# Reading a minibinder interface on a peptidyl-prolyl isomerase

The binder covers a surface formed by one helix and neighbouring loops of its target, a peptidyl-prolyl cis-trans isomerase from Bilateria. Nonpolar side chains sit there among acidic ones and exposed backbone. All structures here are computed, and each change in binding reflects a model's assessment of the interface, not a measurement.

Target sequence: MSVTLHTDVGDLKIELFCDACPKACENFLALCASDYYSGCVFIRNIKGFIVQTGDPTNTGKNGQSIWGQKFDDEFKETIKHTDRGMVSMANNGPNANASQFFITYAAQPNLDLKYTLFGRVIDGFDALDELEKLPVNPKNYRPHVDKKINGVTIHANPLAT

Starting minibinder, 89 residues: SRERLILLARRFFSKFKKMLKDGNPVRYVKRLLKKFGISSKKTRKQKNRLLRKLGRLNRIRRRETRSGEIKEVLREIFRELLEIFKMAQ

In silico complex, binder last:
Amino acid sequence: MSVTLHTDVGDLKIELFCDACPKACENFLALCASDYYSGCVFIRNIKGFIVQTGDPTNTGKNGQSIWGQKFDDEFKETIKHTDRGMVSMANNGPNANASQFFITYAAQPNLDLKYTLFGRVIDGFDALDELEKLPVNPKNYRPHVDKKINGVTIHANPLAT
Amino acid sequence: SRERLILLARRFFSKFKKMLKDGNPVRYVKRLLKKFGISSKKTRKQKNRLLRKLGRLNRIRRRETRSGEIKEVLREIFRELLEIFKMAQ
């Protein structure tokens, strides 16, 4: 299962680890399917670290899971932040996942077993490069010019285009 | 599977959203559920929750303001649809 995020800087194709993270993937797919992420800004962008989005209020403080409540972490010892393009749920504590997620710019072992890694970017690294280049406010890492998710396409087959 | 149900609910939801512009969403949702072969007895509780959320959506839409509120009600509607499809299996 994969999705394509259609963003202001290009398309990002993400493979989902549905067997490893069934709850996080159900949540993410259902939020995509309901157009929940349409208009979500990349609110926090830290060069060499991560880019974060998935709050429809665009404040970084909000967002609901498909169930309307926080849900548990899904950690796997064999799935770690080893590369650029790892996709994980954002949270503000254990078992507090909702709608916000981030994409890594590099290997981030400090995030392993702390954030549910539910997918990886498999295409559109040019768009990820463009996100990383965005000038940001040095205090809060918000891009000076908002870039957003415009829509999401859901692919039943990970190899579909 | 879970993914197939999400895609099915997405297809329903897309048709539903197109019809919101033009009509009575309650009547359309009832017709569409019947077309998908969903038993009314087994899913009655979930259908009633869906119908209440459709009523909320219509009231909010008429006020023409809170895009964040509309988005949250649409998320809730999709959740109820997904639950209905899960129970119809």

The binder faces this surface with helices 1 and 4. Every substitution is in the binder, and each mutant is built on and compared with the best design so far.

## Glycine in place of Arg2, leucine in place of Phe13, histidine in place of Lys71

How does the starting design take these substitutions?

Prediction: The mutant ranks worse and is dropped. Leu13 and His71 keep their predecessors' contacts, but Gly2 gives up a salt bridge to target Glu26, and helix 1 loses contacts with target Met1 and Cys18. A loosened helix end is plausible, though no substitution is isolated.

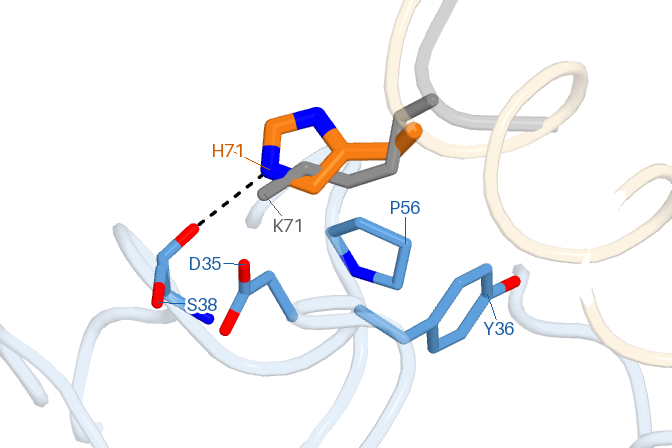
Histidine (orange) in place of Lys71 (gray), with target Asp35, Tyr36, Ser38 and Pro56 (blue). Only one of the repeated predictions is pictured each time, with dashes for its possible hydrogen bonds; the text follows the consensus of the predictions, so the two can differ.

## Methionine in place of Leu7, tryptophan in place of Arg10 and Lys71

What do bulkier side chains do on both helices?

Prediction: Computed binding is far weaker, and the mutant is discarded. The model cannot place it reliably. Previously, Leu7 lay against target Met1, Ile154 and Ala156, Arg10 against Ala33, and Lys71 against Tyr36. Crowding is possible but unproven.

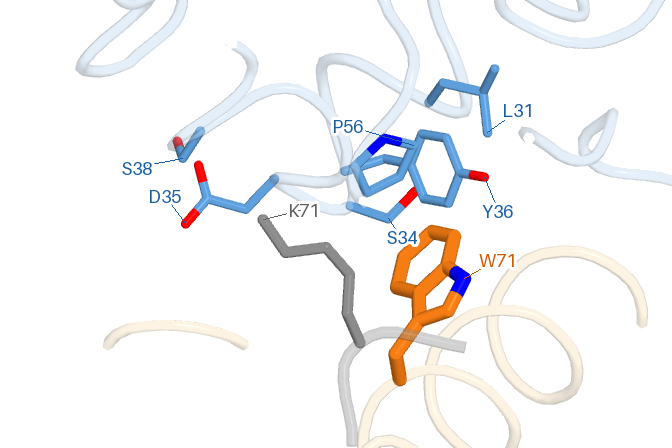
Tryptophan in place of Lys71, with target Asp35, Tyr36, Ser38 and Pro56.

## Leucine in place of Arg79

Does removing this charge from helix 4 matter?

Prediction: The mutant ranks better and becomes the best design so far. Like arginine, leucine rests on target Ile66 and Trp67. These greasy partners probably prefer a neighbour without a charge to keep hydrated.

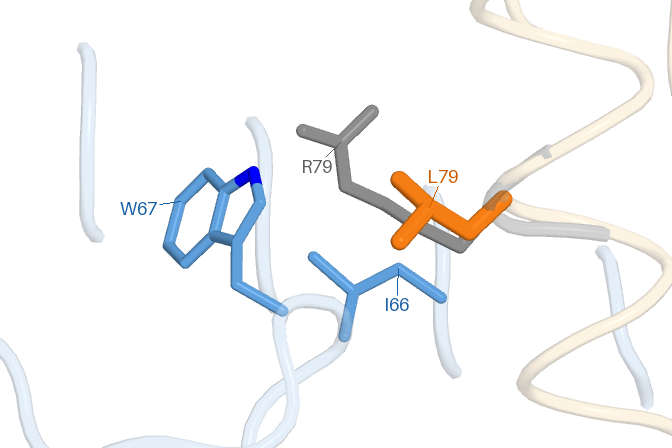
Leucine in place of Arg79, with target Ile66 and Trp67.

## Tyrosine in place of Arg2, alanine in place of Leu7, leucine in place of Glu72

How does this less charged mutant fare?

Prediction: It underperforms badly in silico and is set aside. No trustworthy complex emerges. Gone are the side chains that paired with target Glu26, covered Met1 and Ile154, and hydrogen-bonded to Tyr36; any could matter.

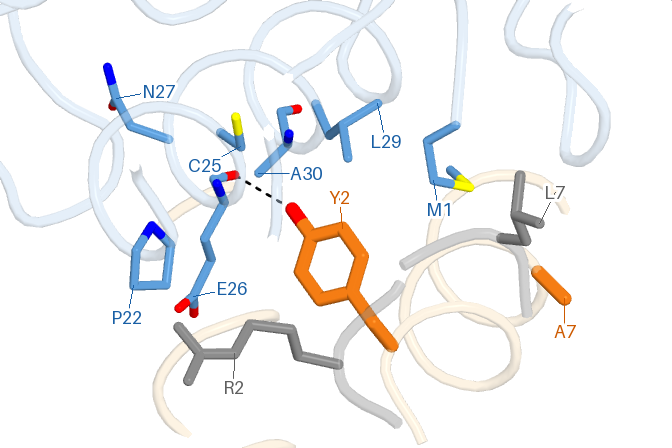
Tyrosine in place of Arg2 and alanine in place of Leu7, with target Met1, Glu26 and Leu29.

## Valine in place of Ile6, tyrosine in place of Arg10 and Leu79, threonine in place of Gln46

What follows from adding rings and trimming elsewhere?

Prediction: Modelled binding is stronger, and all these substitutions carry forward. Tyr10 inherits target Ala33 and Ile154, and Tyr79 inherits Ile66 and Trp67. Val6 keeps target Leu29 but leaves Glu26, while position 46, in helix 3, stays off the interface. Binder Lys71 gains target Pro56, and Leu7 loses Ile154. The rings may cover their nonpolar partners better, but the credit cannot be divided.

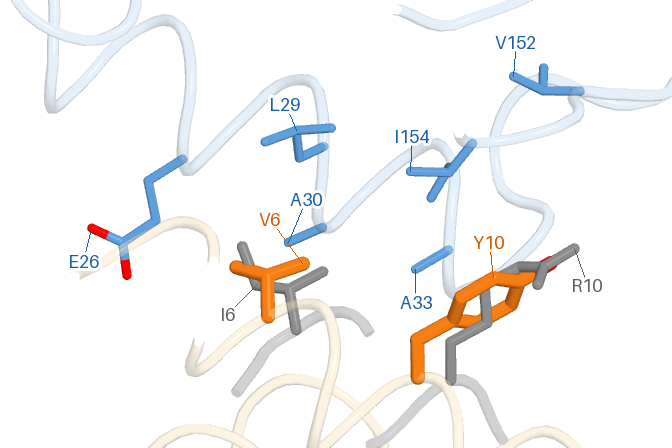
Valine in place of Ile6 and tyrosine in place of Arg10, with target Leu29, Ala33 and Ile154.

## Isoleucine in place of Glu3, valine in place of Leu5, lysine in place of Asn24

How do changes in helix 1 and a loop play out?

Prediction: This mutant outperforms the best design so far in silico and replaces it. Glu3 touched target Met1 and Cys18 but sat near the like-charged Asp19. Ile3 removes that likely repulsion and nestles against Cys18 and Leu29. Positions 5 and 24 make no lasting target contact, so Ile3 is the likeliest contributor, though untested alone.

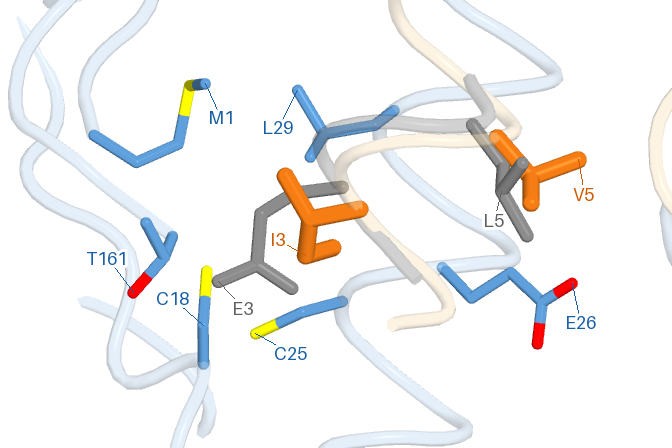
Isoleucine in place of Glu3 and valine in place of Leu5, with target Met1, Cys18 and Leu29.

## Tryptophan in place of Phe13

What does a larger ring do in helix 1?

Prediction: The ranking hardly moves, so Phe13 stays. Phenylalanine rests on target Ser34, whereas tryptophan only grazes Ala33. Binder Ile3 picks up target Cys25, without evident benefit.

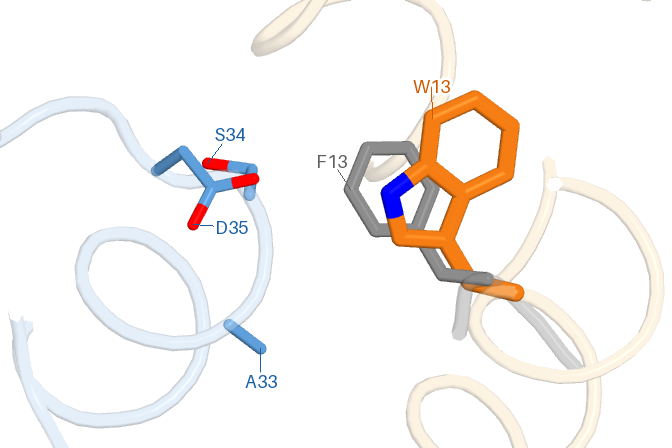
Tryptophan in place of Phe13, with target Ala33, Ser34 and Asp35.

## Glutamine in place of Arg2, aspartate in place of Glu72, methionine in place of Arg75 and Leu82

Do these substitutions shift the ranking?

Prediction: The mutant ranks worse and is not kept. Gln2 cannot form the salt bridge to target Glu26, and the shorter Asp72 loses the hydrogen bond to Tyr36. Met75 retains some packing but forfeits arginine's hydrogen bonds to the backbone of target Ser65 and Ile66. Met82's closer contact with target Glu26 and Ala30 apparently cannot compensate.

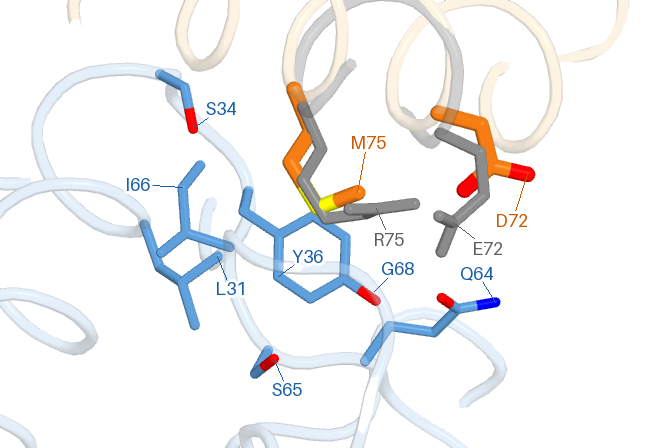
Methionine in place of Arg75 and aspartate in place of Glu72, with target Tyr36, Ser65 and Ile66.

## Lysine in place of Leu74

What does another positive charge do on helix 4?

Prediction: Computed binding is essentially unchanged, and Leu74 remains. Leucine brushes target Ser34; lysine forms a salt bridge with Asp35. Such pairs often add little when water competes for both charges.

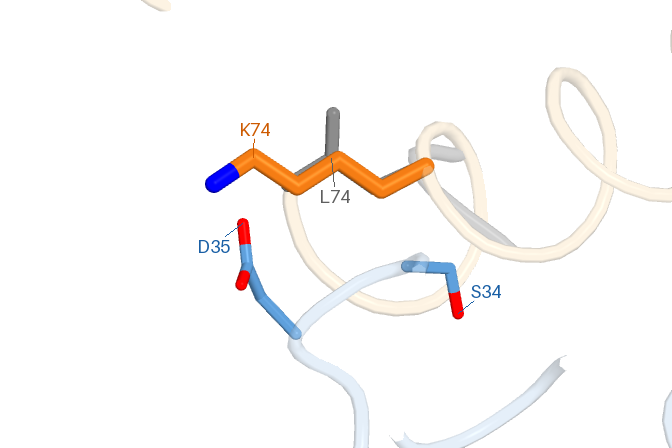
Lysine in place of Leu74, with target Ser34 and Asp35.

## Arginine in place of Phe78

And a positive charge one turn further along?

Prediction: The mutant ranks far worse, so Phe78 is retained. Its ring covers target Ala30, Ala33, Ser34 and Ile66, and with arginine the binder's placement becomes uncertain. This largely nonpolar patch probably cannot accommodate a charge.

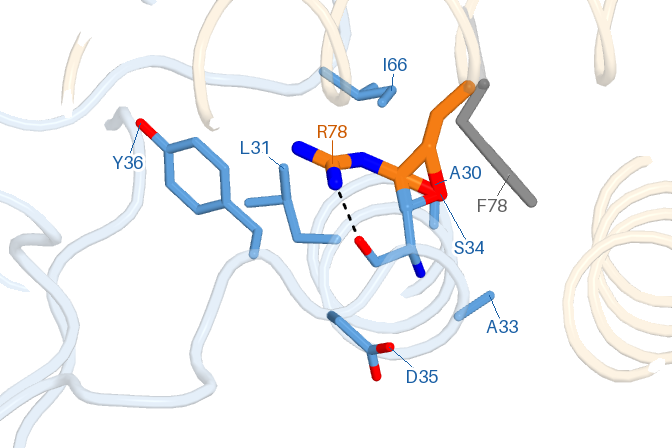
Arginine in place of Phe78, with target Ala30, Ala33, Ser34 and Ile66.

## Glycine in place of Lys71

What happens without this side chain?

Prediction: Predicted binding weakens, and Lys71 stays. Lysine lies along target Tyr36 and hydrogen-bonds to the backbone of Asp35 and Ser38. Glycine keeps none of this and may also destabilize helix 4.

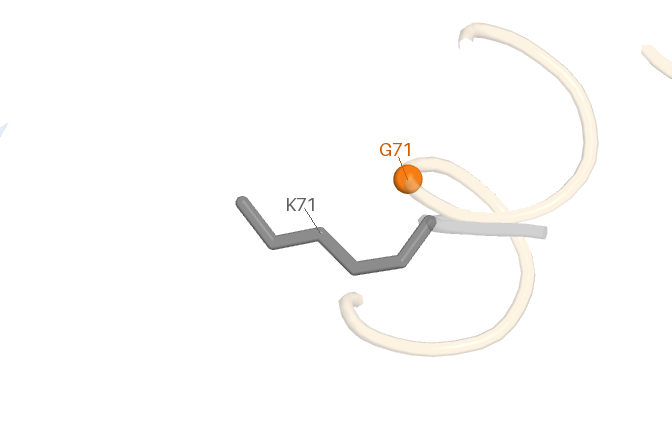
Glycine in place of Lys71, with the old binder overlaid on the new pose and no target residue near enough to draw.

## Lysine in place of Arg2, alanine in place of Leu74, methionine in place of Arg75

Where does this combination land?

Prediction: It underperforms by a wide margin in silico and is abandoned. No dependable binding arrangement appears. Lysine preserves position 2's charge, and Leu74 had little contact to lose, so suspicion falls on Arg75's missing hydrogen bonds, although the substitutions cannot be separated.

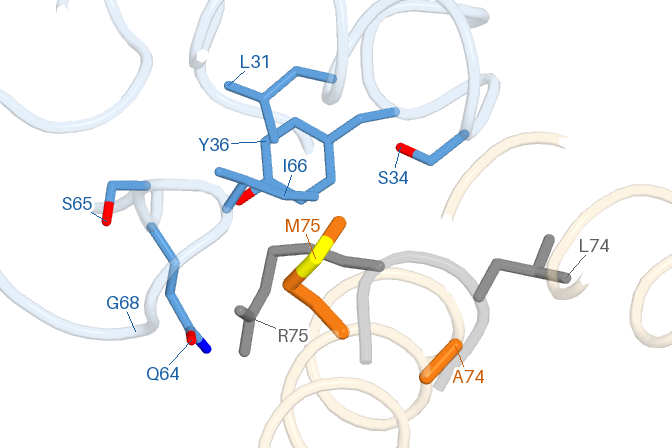
Methionine in place of Arg75 and alanine in place of Leu74, with target Ser34, Ser65 and Ile66.

## Aspartate in place of Glu72, isoleucine in place of Arg75, tyrosine in place of Phe78

How does helix 4 respond to reshaping?

Prediction: Expected binding is much weaker, and nothing carries forward. Asp72 leaves target Tyr36. Ile75 touches Ser34 and Tyr36 but no longer reaches Ser65 or Ile66, and Tyr78 also loses Ile66. The helix seems to release that target loop.

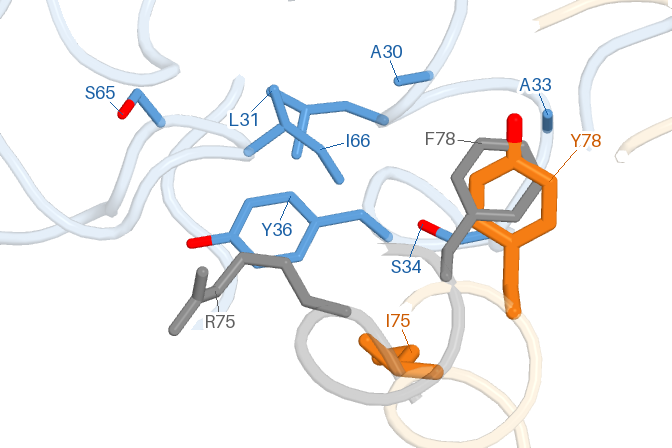
Isoleucine in place of Arg75 and tyrosine in place of Phe78, with target Ser34, Tyr36, Ser65 and Ile66.

## Valine in place of Gly68

Does a side chain here on helix 4 make a difference?

Prediction: The mutant ranks about level, and the binder keeps glycine. Valine reaches target Thr57 where glycine had no stable contact, but this peripheral touch seems to add little.

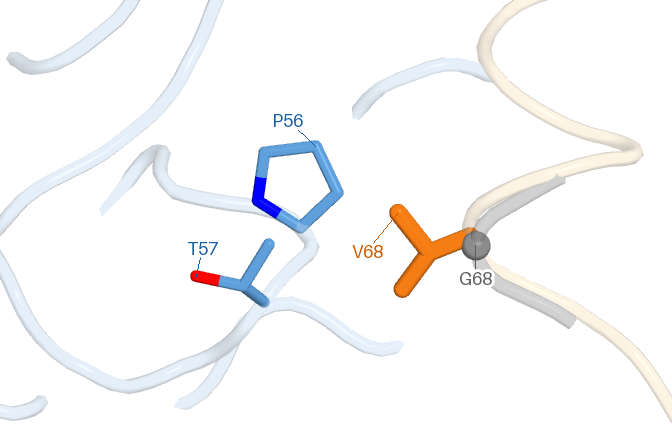
Valine in place of binder Gly68, with target Pro56 and Thr57.

## Methionine in place of Leu32

What about a substitution in helix 2?

Prediction: No real change appears in silico, so Leu32 stays. Neither side chain engages the target, which probably explains the indifference.

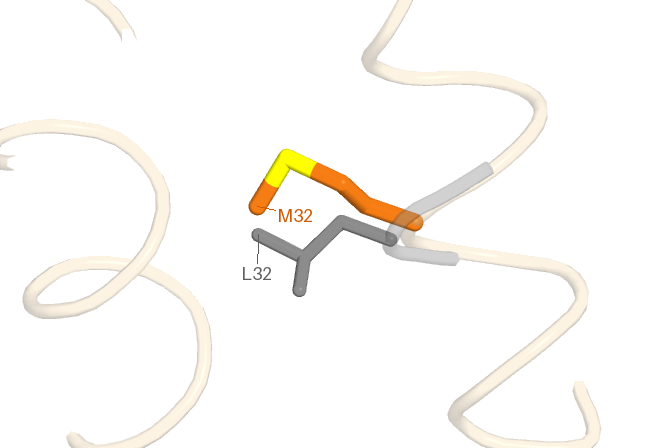
Methionine in place of Leu32, with no target residue near enough to draw.

## What the target wants

The overall best design carries Ile3, Val5, Val6, Tyr10, Lys24, Thr46 and Tyr79. It ranks far better than the start, with a confidently modelled interface.

Final sequence: SRIRVVLLAYRFFSKFKKMLKDGKPVRYVKRLLKKFGISSKKTRKTKNRLLRKLGRLNRIRRRETRSGEIKEVLREIFYELLEIFKMAQ

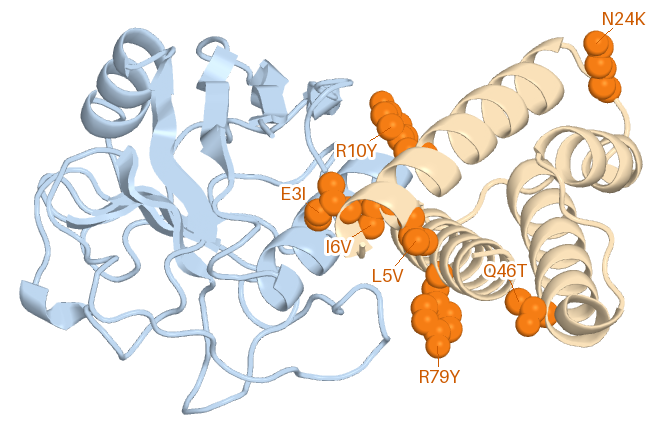
The final complex, with target pale blue, binder pale orange and side chains that differ from the start as orange spheres.

On helix 4, the predictions favor phenylalanine at 78 over target Ala30 and Ala33, leucine or tyrosine at 79 against Ile66 and Trp67, and a side chain at 71, such as lysine, that hydrogen-bonds to the target backbone around Ser38.

On evidence from combined substitutions only, they also favor keeping Arg75 for the target's Ser65 and Ile66 backbone, Glu72 for Tyr36, and Arg2 for Glu26. The same caveat applies to nonpolar residues at binder positions 3, 6 and 7 and tyrosine at 10, which together cover target Met1, Cys18, Leu29, Ala33 and Ile154.

The predictions argue against arginine at 78 or 79, glycine at 71 and, less directly, an acid near target Asp19. Extra bulk at 13 and new contacts from 68 or 74 bring no computed gain.